Reading a minibinder interface on a response regulator domain, one design at a time

The target is a response regulatory domain-containing protein from Bacteria candidate phyla; the sequence may be one domain of it.

Target sequence: MTLDDTTAARSRGAGLVLIADDTFDTRELYAMYLTQHGFAVLTVTDGEAAVETAVESRPDVIVLDFSMPRVDGIVATRRIKEHAQTRHIPVIIFTAFPHQAAQHSALEAGAAVFLTKPCLPEDLEATVRRLLDRRKDGR

The binder is a minibinder of 63 residues, and the first reference is this starting design.

Starting binder sequence: GSVRVSARPKGKYIRIRVELDYEGIFRVEYIYRKEEQDPEKLRKLMERLRRLWEELLRELEAQ

The two are predicted to dock like this:
């Protein structure tokens, strides 16, 4: 194993999480909590930025608000799953008003998890850790 | 501990990095579109982020 592989893993802490949400307070709440618990965090404000940042930074987990300007969470999920560099990254869709149609659309687009806002920051963290553990076990 | 806030342009985005030095260095980046951030808005946003993260640091140090 080379130093580059070890260094890249360590620079992510427990993992690199990308959060896309156009609400400042939401981004801050979850970014601060995850950072306290050992994660590196990137935040963006819309779905187009989420896709571009995911390609560039290759986060370990992506959390997308359902309703965002420009490119919504469903479209962003679909685009992430279309890129070879990012299609393996689990996507959590995070919404204030879960309708069955919204959940169905999210899973159909390739999201791994559908969560309802508000949720406790520790519940988001637990979901993130579960998805990371799944990837380490090769699935 | 300490909080450091800096901003760096990259393409059509500006990246605000917050580094929290508390039993290790922790990083968060807030990425915004340049077109949405004039210098005064950016300064105010960086000040707001500094205050929020310094408040968190004070809470951590009080534990």
């Amino acid at each position: 194993m080379t130093l580059d592989d070890t260094t890249a893993a360590r620079s992510r802490g427990a993992g690199l999480v990308l959060i896309a949400d156009d609400t400042f307070d939401t981004r801050e709440l979850y970014a601060m909590y995850l950072t306290q618990h050992g994660f590196a965090v990137l935040t963006v404000t819309d779905g187009e930025a989420a896709v571009e940042t995911a390609v560039e930074s290759r986060p370990d987990v992506i959390v997308l608000d359902f309703s965002m300007p420009r490119v919504d969470g469903i479209v962003a999920t679909r685009r992430i799953k279309e890129h070879a560099q990012t299609r393996h990254i689990p996507v959590i869709i995070f919404t204030a008003f879960p309708h069955q149609a919204a959940q169905h659309s999210a899973l159909e687009a390739g999201a791994a998890v559908f969560l309802t806002k508000p949720c406790l920051p520790e519940d988001l963290e637990a979901t993130v850790r579960r998805l990371l553990d799944r990837r380490k076990d090769g699935r | 501990g300490s909080v450091r806030v800096s901003a760096r342009p990259k393409g059509k985005y500006i990246r605000i990095r917050v580094e929290l030095d508390y039993e290790g260095i922790f990083r968060v980046e807030y990425i915004y579109r340049k077109e949405e951030q004039d210098p005064e808005k950016l300064r105010k946003l960086m000040e707001r982020l500094r205050r929020l993260w310094e408040e968190l640091l004070r809470e951590l140090e009080a534990q």

Every structure and every binding outcome described here is calculated, and none has been measured in a laboratory.

The target site combines helical residues, including Phe24, Glu28, Met32, Glu48, Glu52 and Glu56, with an exposed strand from Ala40 to Val44. The binder lays its third strand along that target strand, using backbone hydrogen bonds from its Glu29 and Ile31. Its first helix covers target Phe24, Met32 and Gln36, while its basic Lys10, Lys12 and Arg15 face the acidic target residues Glu48, Glu52 and Glu56.

Each design below changes the reference, meaning the best design so far. A substitution such as p.Tyr13Phe replaces binder Tyr13 with phenylalanine.

The first design carries p.Tyr13Phe/p.Arg48Lys, one substitution on strand 2 and one on helix 1. Next to the reference, it is predicted to bind the target about equally well, so the reference stays. Binder Tyr13 rests on target Ala49 and hydrogen-bonds to target Glu52; Phe13 keeps contact with both but has no hydroxyl for that bond. Binder Arg48 touches target Phe24 and pairs with target Asp25, whereas Lys48 keeps only the Phe24 contact. The losses appear tolerable together, though their separate effects are unknown.

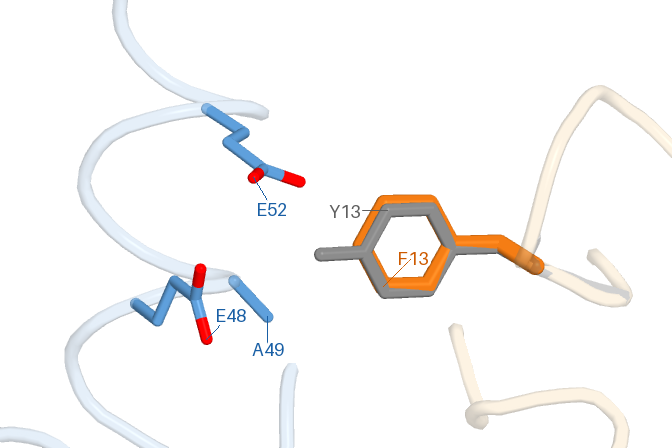
Close-up of p.Tyr13Phe, with the old side chain gray, the new one orange, and target Glu48, Ala49 and Glu52 blue. The close-ups each come from a single predicted structure, whose polar contacts are dashed; the discussion ignores those that don't recur across predictions.

The second design carries p.Glu29Gln/p.Leu56Met, on strand 3 and helix 1. It is likely a poorer binder than the reference, which is kept. Gln29 retains the backbone pairing with target Val41 and Thr43 and the contact with target Leu42. Met56 still covers target Met32 and Gln36, as Leu56 does. The contacts therefore don't explain the predicted drop, and the two substitutions can't be separated.

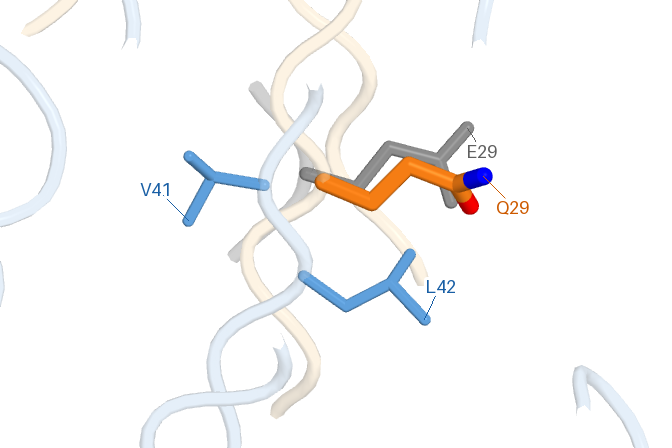
Close-up of p.Glu29Gln beside target Val41 and Leu42.

The next design has a single substitution, p.Leu56Asp, on helix 1. Its bond with the target is predicted to be weaker than in the reference, which remains in place. Leu56 lies against target Met32 and Gln36. Asp56 still reaches both and even adds a hydrogen bond to Gln36. A probable reason for the loss is that a charged side chain suits the greasy surface of Met32 less well than leucine does.

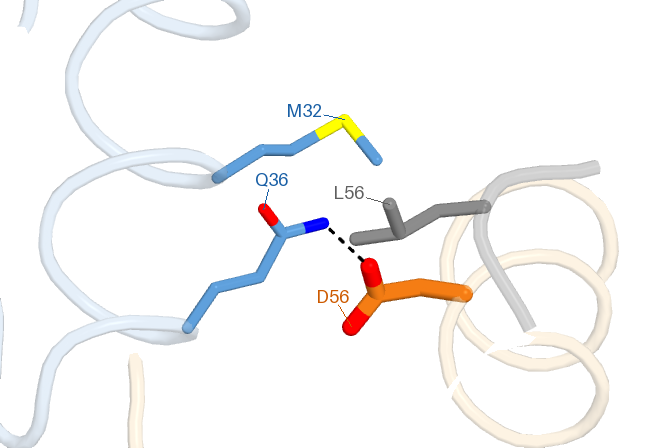
Close-up of p.Leu56Asp beside target Met32 and Gln36.

Now comes p.Lys12Tyr/p.Arg15Lys/p.Ile31Val, spread over a loop, strand 2 and strand 3. The combination is expected to lower affinity for the target greatly, and the reference is unchanged. In the reference, Lys12 pairs with target Glu48 and Glu52, Arg15 pairs with target Glu56, and Ile31 covers target Val44 while its backbone bonds to Thr43. The model finds no reliable placement for the changed binder, so new contacts can't be read. Losing the positive charge of Lys12 beside two acids may contribute, but nothing here isolates it.

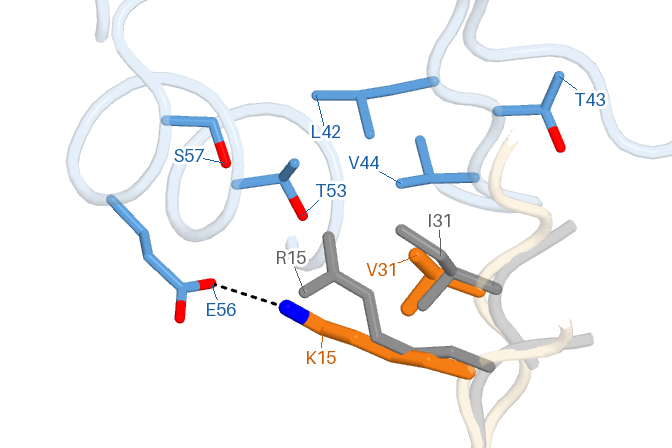
Close-up of p.Ile31Val and p.Arg15Lys, with target Leu42, Thr43, Val44, Thr53, Glu56 and Ser57.

The following design carries p.Ile31Ser/p.Tyr32Gln, neighbors on strand 3. Next to the reference, it is predicted to bind the target much worse, and it is set aside. Ile31 covers target Val44; Tyr32 hydrogen-bonds to target Arg27 and also touches Thr45. Both replacements are polar and lack those larger hydrophobic or aromatic surfaces, a plausible cause of the loss. The predicted complex is too uncertain to show what either new side chain does.

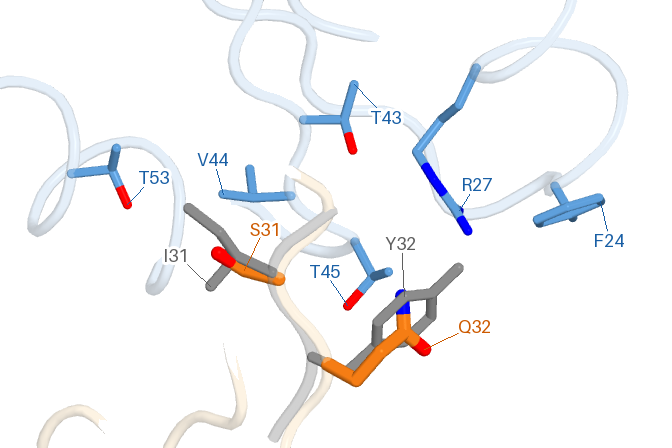
Close-up of p.Ile31Ser and p.Tyr32Gln, with target Phe24, Arg27, Thr43, Val44, Thr45 and Thr53.

Next is p.Tyr30Phe/p.Leu45Ile, on strand 3 and helix 1. This is likely a better binder than the reference, and it becomes the new reference. Tyr30 hydrogen-bonds to target Glu28 and touches Thr43. Phe30 gives up that bond but keeps both neighbors and adds target Ala31, so a purely hydrophobic ring may fit this spot better. On the helix, Leu45 touches target Phe24, while Ile45 has no steady contact; Leu52 also lets go of Phe24. The backbone of Glu29 gains a further hydrogen bond to target Thr43. The gain belongs to the pair.

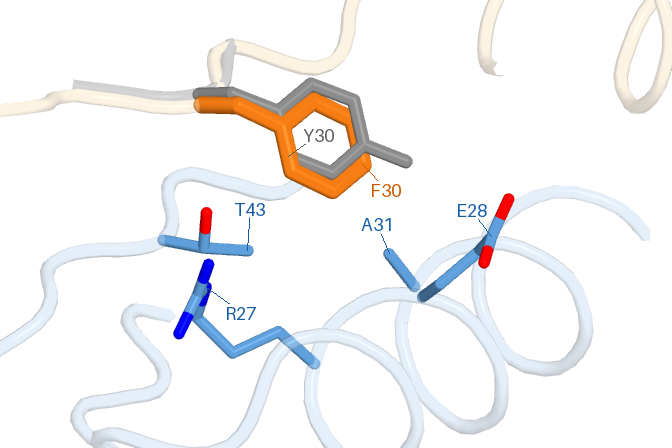
Close-up of p.Tyr30Phe, with target Arg27, Glu28, Ala31 and Thr43.

The next design has p.Trp53Val alone, on helix 1. Its bond with the target is predicted to be far weaker than in the reference, which stays. Trp53 spans target Ala31, Met32 and Thr35; Val53 reaches only Met32, and the neighboring Leu56 loses its own contact with Met32. The likely reason is size: valine is too small to cover the surface that the tryptophan ring fills.

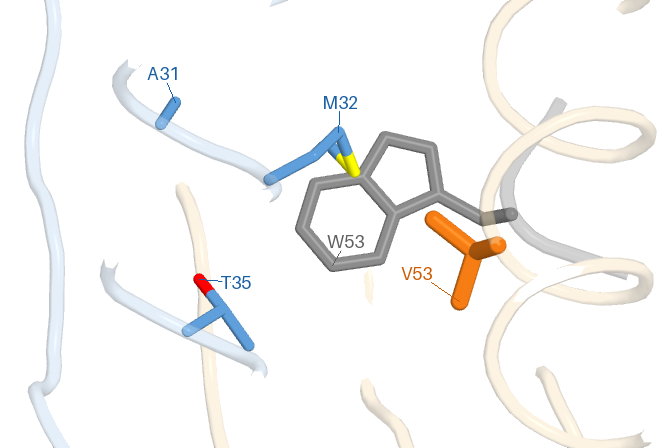
Close-up of p.Trp53Val, with target Ala31, Met32 and Thr35.

Then p.Ile25Ala/p.Glu29Thr changes two residues of strand 3. The pair is expected to lower affinity for the target sharply, so the reference is retained. Neither Ile25 nor Ala25 makes a steady contact with the target. Thr29 keeps the main backbone pairing with target Val41 and Thr43 and still touches Leu42, but the extra backbone bond to Thr43 is gone. That small difference hardly accounts for so large a predicted loss.

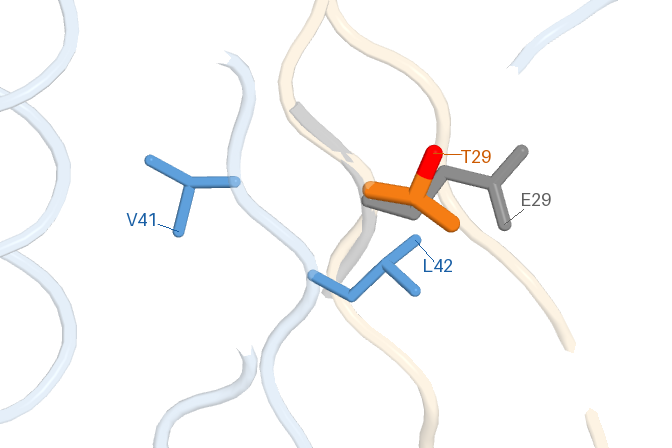
Close-up of p.Glu29Thr beside target Val41 and Leu42.

Another triple follows: p.Lys12Glu/p.Tyr13Gln/p.Glu29Leu, in a loop, strand 2 and strand 3. Next to the reference, it is predicted to bind the target far worse, and it goes no further. Lys12 pairs with target Glu48 and Glu52, and Tyr13 rests on Ala49 and bonds to Glu52. Glu12 would bring a negative charge towards two acids, so repulsion is a reasonable suspicion. No dependable arrangement is predicted, however, and the three changes can't be told apart.

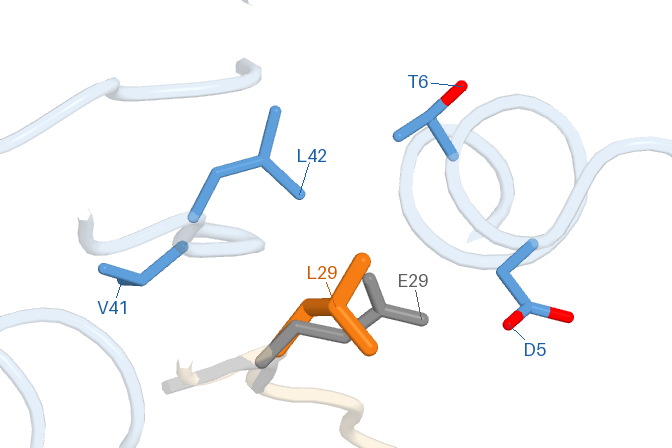
Close-up of p.Glu29Leu, with target Asp5, Thr6, Val41 and Leu42.

The next design carries p.Arg27Val/p.Val28Ala, side by side on strand 3. It is likely a better binder than the reference and takes its place. Position 27 pairs with target Val41 through its backbone, and this survives the change of side chain. Val28 lies against target Thr35 and Val41, while the smaller Ala28 only grazes them. Since contact is lost rather than gained, the listed contacts don't explain the predicted improvement, which is shared by the two substitutions.

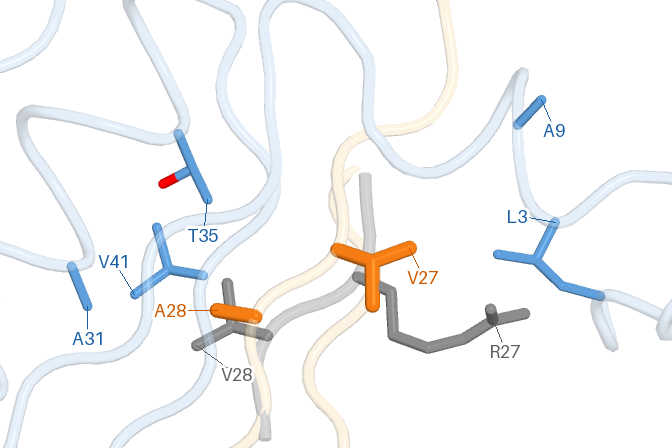
Close-up of p.Arg27Val and p.Val28Ala, with target Leu3, Ala9, Ala31, Thr35 and Val41.

Position 28 changes again in p.Ala28Gly/p.Glu29Asp. In this design the bond with the target is predicted to be much weaker than in the reference, which holds. Gly28 loses the light touch on target Thr35 and keeps a slight one on Val41. Asp29 keeps the main backbone pairing and the Leu42 contact but drops the extra backbone bond to Thr43, and Arg15 loses its salt bridge with target Glu56. Glycine's flexibility may loosen the strand, although the shorter acid at 29 could matter as well.

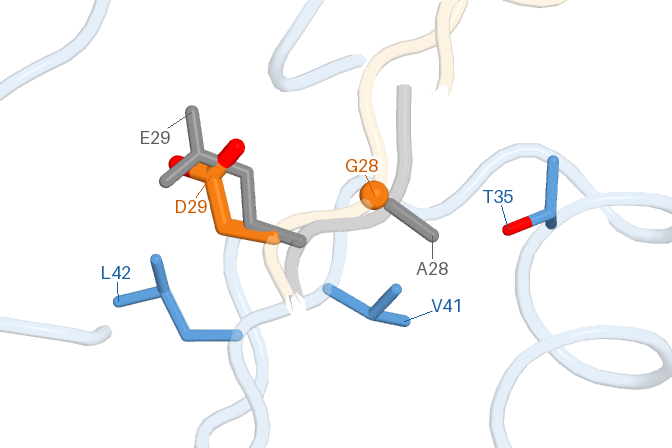
Close-up of p.Glu29Asp and p.Ala28Gly, with target Thr35, Val41 and Leu42.

Next comes p.Ala28Met/p.Phe30Gln, also on strand 3. The pair is expected to lower affinity for the target, and the reference is kept. Met28 gains firm contact with target Ala31 and Val41. Gln30 hydrogen-bonds to target Glu28 but gives up the broad contact that Phe30 makes with Arg27, Glu28, Ala31 and Thr43. Nearby, Trp53 loses Ala31, and Leu49 replaces Leu52 against Glu28. One polar bond probably doesn't repay the lost hydrophobic cover, though Met28 may share the blame.

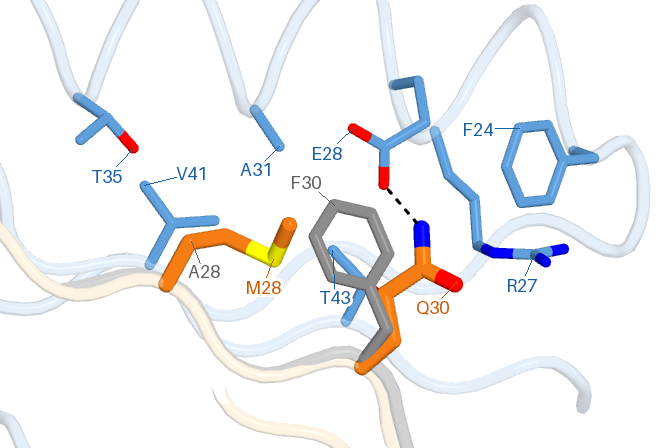
Close-up of p.Phe30Gln and p.Ala28Met, with target Phe24, Arg27, Glu28, Ala31, Thr35, Val41 and Thr43.

The helix is the subject of p.Ile45Val/p.Arg48Ile. Next to the reference, this design is predicted to bind the target worse, so it is dropped. Ile45 only brushes target Phe24, and Val45 has no steady contact. Arg48 both touches Phe24 and pairs with Asp25; Ile48 keeps the first contact but, being uncharged, can't make the second. The salt bridge between binder Glu35 and target Arg70 also disappears. Lost charge pairing may be a factor.

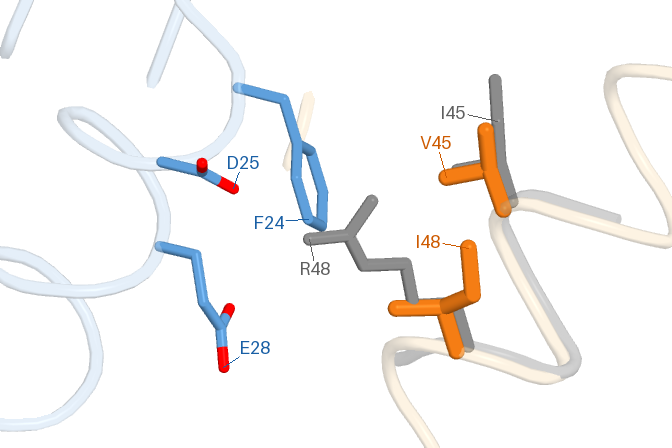
Close-up of p.Arg48Ile and p.Ile45Val, with target Phe24, Asp25 and Glu28.

Then p.Arg4Val/p.Phe30Glu changes strands 1 and 3. It is likely a far poorer binder than the reference, which stays. Position 4 has no steady target contact before or after. Glu30 forms a salt bridge with target Arg27 but sits close to the like charge of target Glu28, and the wide contact of Phe30 is gone, as is the Glu35 to Arg70 salt bridge. Repulsion from Glu28 is a plausible cause, though the pair was tested together.

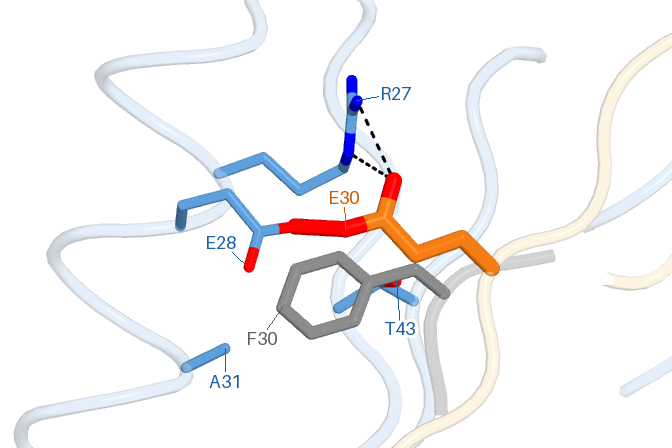
Close-up of p.Phe30Glu, with target Arg27, Glu28, Ala31 and Thr43.

A single substitution follows, p.Ala28Tyr on strand 3. Its bond with the target is predicted to be far weaker than in the reference, which is unchanged. Ala28 makes only light contact with target Thr35 and Val41. No trustworthy pose emerges with Tyr28, but the likely problem is bulk, with a large ring placed where a small methyl group sits close to the target.

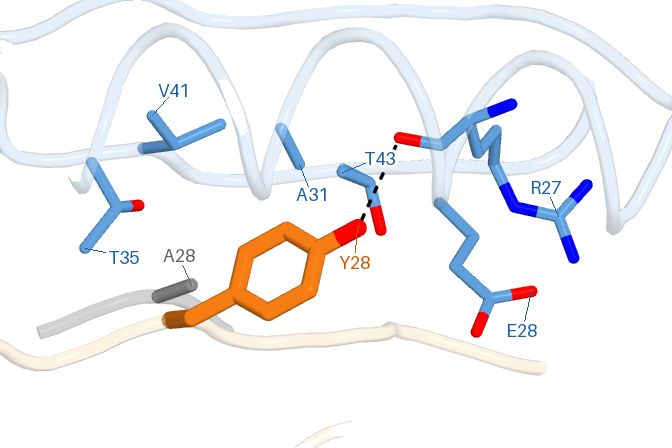
Close-up of p.Ala28Tyr, with target Arg27, Glu28, Ala31, Thr35, Val41 and Thr43.

The next design joins p.Phe26Tyr on strand 3 to p.Arg48Phe on helix 1. Together they are expected to lower affinity for the target severely, and the reference remains. Phe26 rests on target Thr35 and Gly38; Arg48 touches Phe24 and pairs with Asp25. Phe48 can't form that salt bridge, a possible contributor. The binder's position is again unresolved, so the share of each change is open.

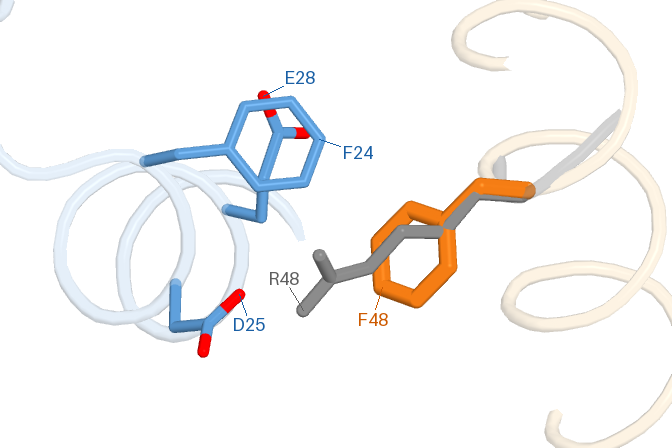
Close-up of p.Arg48Phe, with target Phe24, Asp25 and Glu28.

Now p.Glu36His/p.Leu56Pro changes a loop and helix 1. Next to the reference, the design is predicted to bind the target much worse, and it is not adopted. Glu36 pairs with target Arg70, which His36 only grazes. Pro56 makes just faint contact with target Met32 and Gln36, and contacts from Glu29, Leu49 and Trp53 are lost too. Proline commonly disrupts helices, which may explain losses beyond position 56, but the histidine could also contribute.

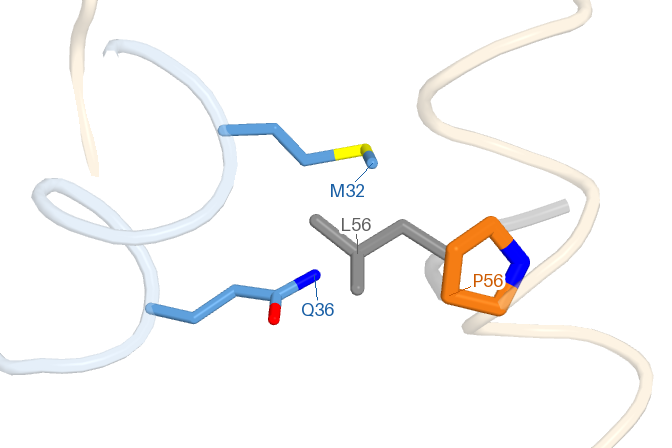
Close-up of p.Leu56Pro beside target Met32 and Gln36.

Position 26 returns alone in p.Phe26Arg. This is likely a better binder than the reference, and it becomes the new one. Phe26 covers target Thr35 and Gly38. Arg26 gives up Gly38 but stays against Thr35, and its side chain hydrogen-bonds to the backbone of target Thr35 and Gln36. Those added polar bonds probably outweigh the lost ring contact.

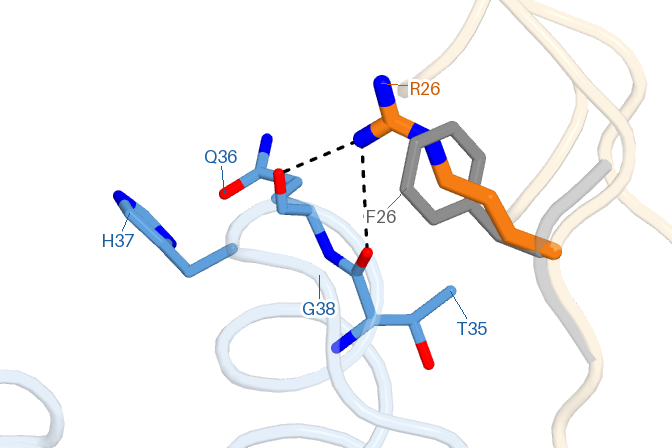
Close-up of p.Phe26Arg, with target Thr35, Gln36, His37 and Gly38.

The next design combines p.Gln37Met/p.Leu52Arg/p.Trp53Phe, in a loop and on helix 1. Its bond with the target is predicted to be stronger than in the reference, and it is carried forward. Position 37 has no steady target contact either way. Leu52 touches target Glu28; Arg52 forms a salt bridge with it and also reaches Met32. Phe53 loses Ala31 but keeps Met32 and Thr35, and the Glu35 to Arg70 salt bridge is lost. The new opposite-charge pair at Glu28 is a likely benefit, but the three changes share the result.

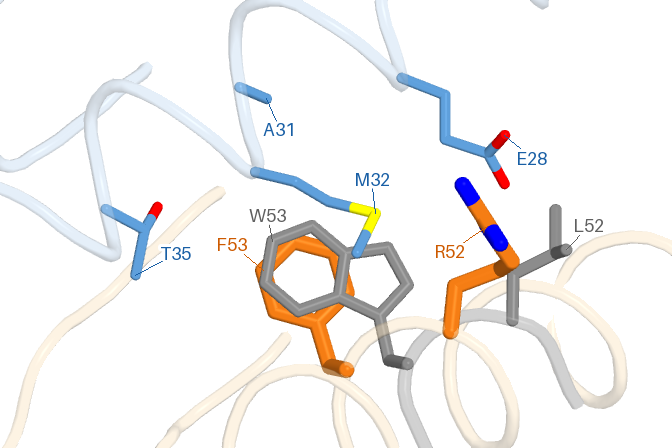
Close-up of p.Trp53Phe and p.Leu52Arg, with target Glu28, Ala31, Met32 and Thr35.

This reference is the overall best design. It is predicted to bind far better than the starting design, through a confidently modelled interface, and it differs by p.Phe26Arg, p.Arg27Val, p.Val28Ala, p.Tyr30Phe, p.Gln37Met, p.Leu45Ile, p.Leu52Arg and p.Trp53Phe.

Final binder sequence: GSVRVSARPKGKYIRIRVELDYEGIRVAEFIYRKEEMDPEKLRKIMERLRRRFEELLRELEAQ

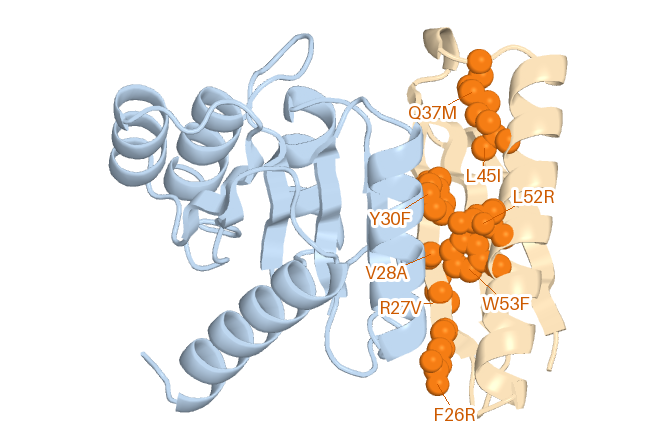
The whole final complex, with the target pale blue, the binder pale orange, and the side chains that differ from the start shown as orange spheres.

What does this target want from a binder? The predictions favor a strand that pairs with target Val41 and Thr43, flanked by side chains matched to their neighbors. At position 26, arginine is favored over phenylalanine, and that comparison is clean. Position 28 seems to want a small alanine: tyrosine alone is predicted to be very harmful, while glycine and methionine fare badly only in company. Position 30 favors phenylalanine, with glutamine and glutamate both in losing pairs. Glu29 is best left alone, since all four replacements sit in losing combinations, though none was tested singly.

On the helix, position 53 needs a broad aromatic side chain, as valine alone is predicted to cost a great deal; phenylalanine works within a winning trio. Position 56 favors leucine: aspartate alone is predicted to be worse, and methionine and proline appear in losing pairs. Arginine at 48 and 52 suits target Asp25 and Glu28, though lysine at 48 was tolerated alongside p.Tyr13Phe.

Keep basic residues at 10, 12 and 15 facing target Glu48, Glu52 and Glu56, and keep Ile31 and Tyr32, whose replacements appear only in poor combinations. Avoid acids near Glu28, bulk at position 28 and proline in the helix. These remain predictions, and the advice drawn from combined changes is the least certain.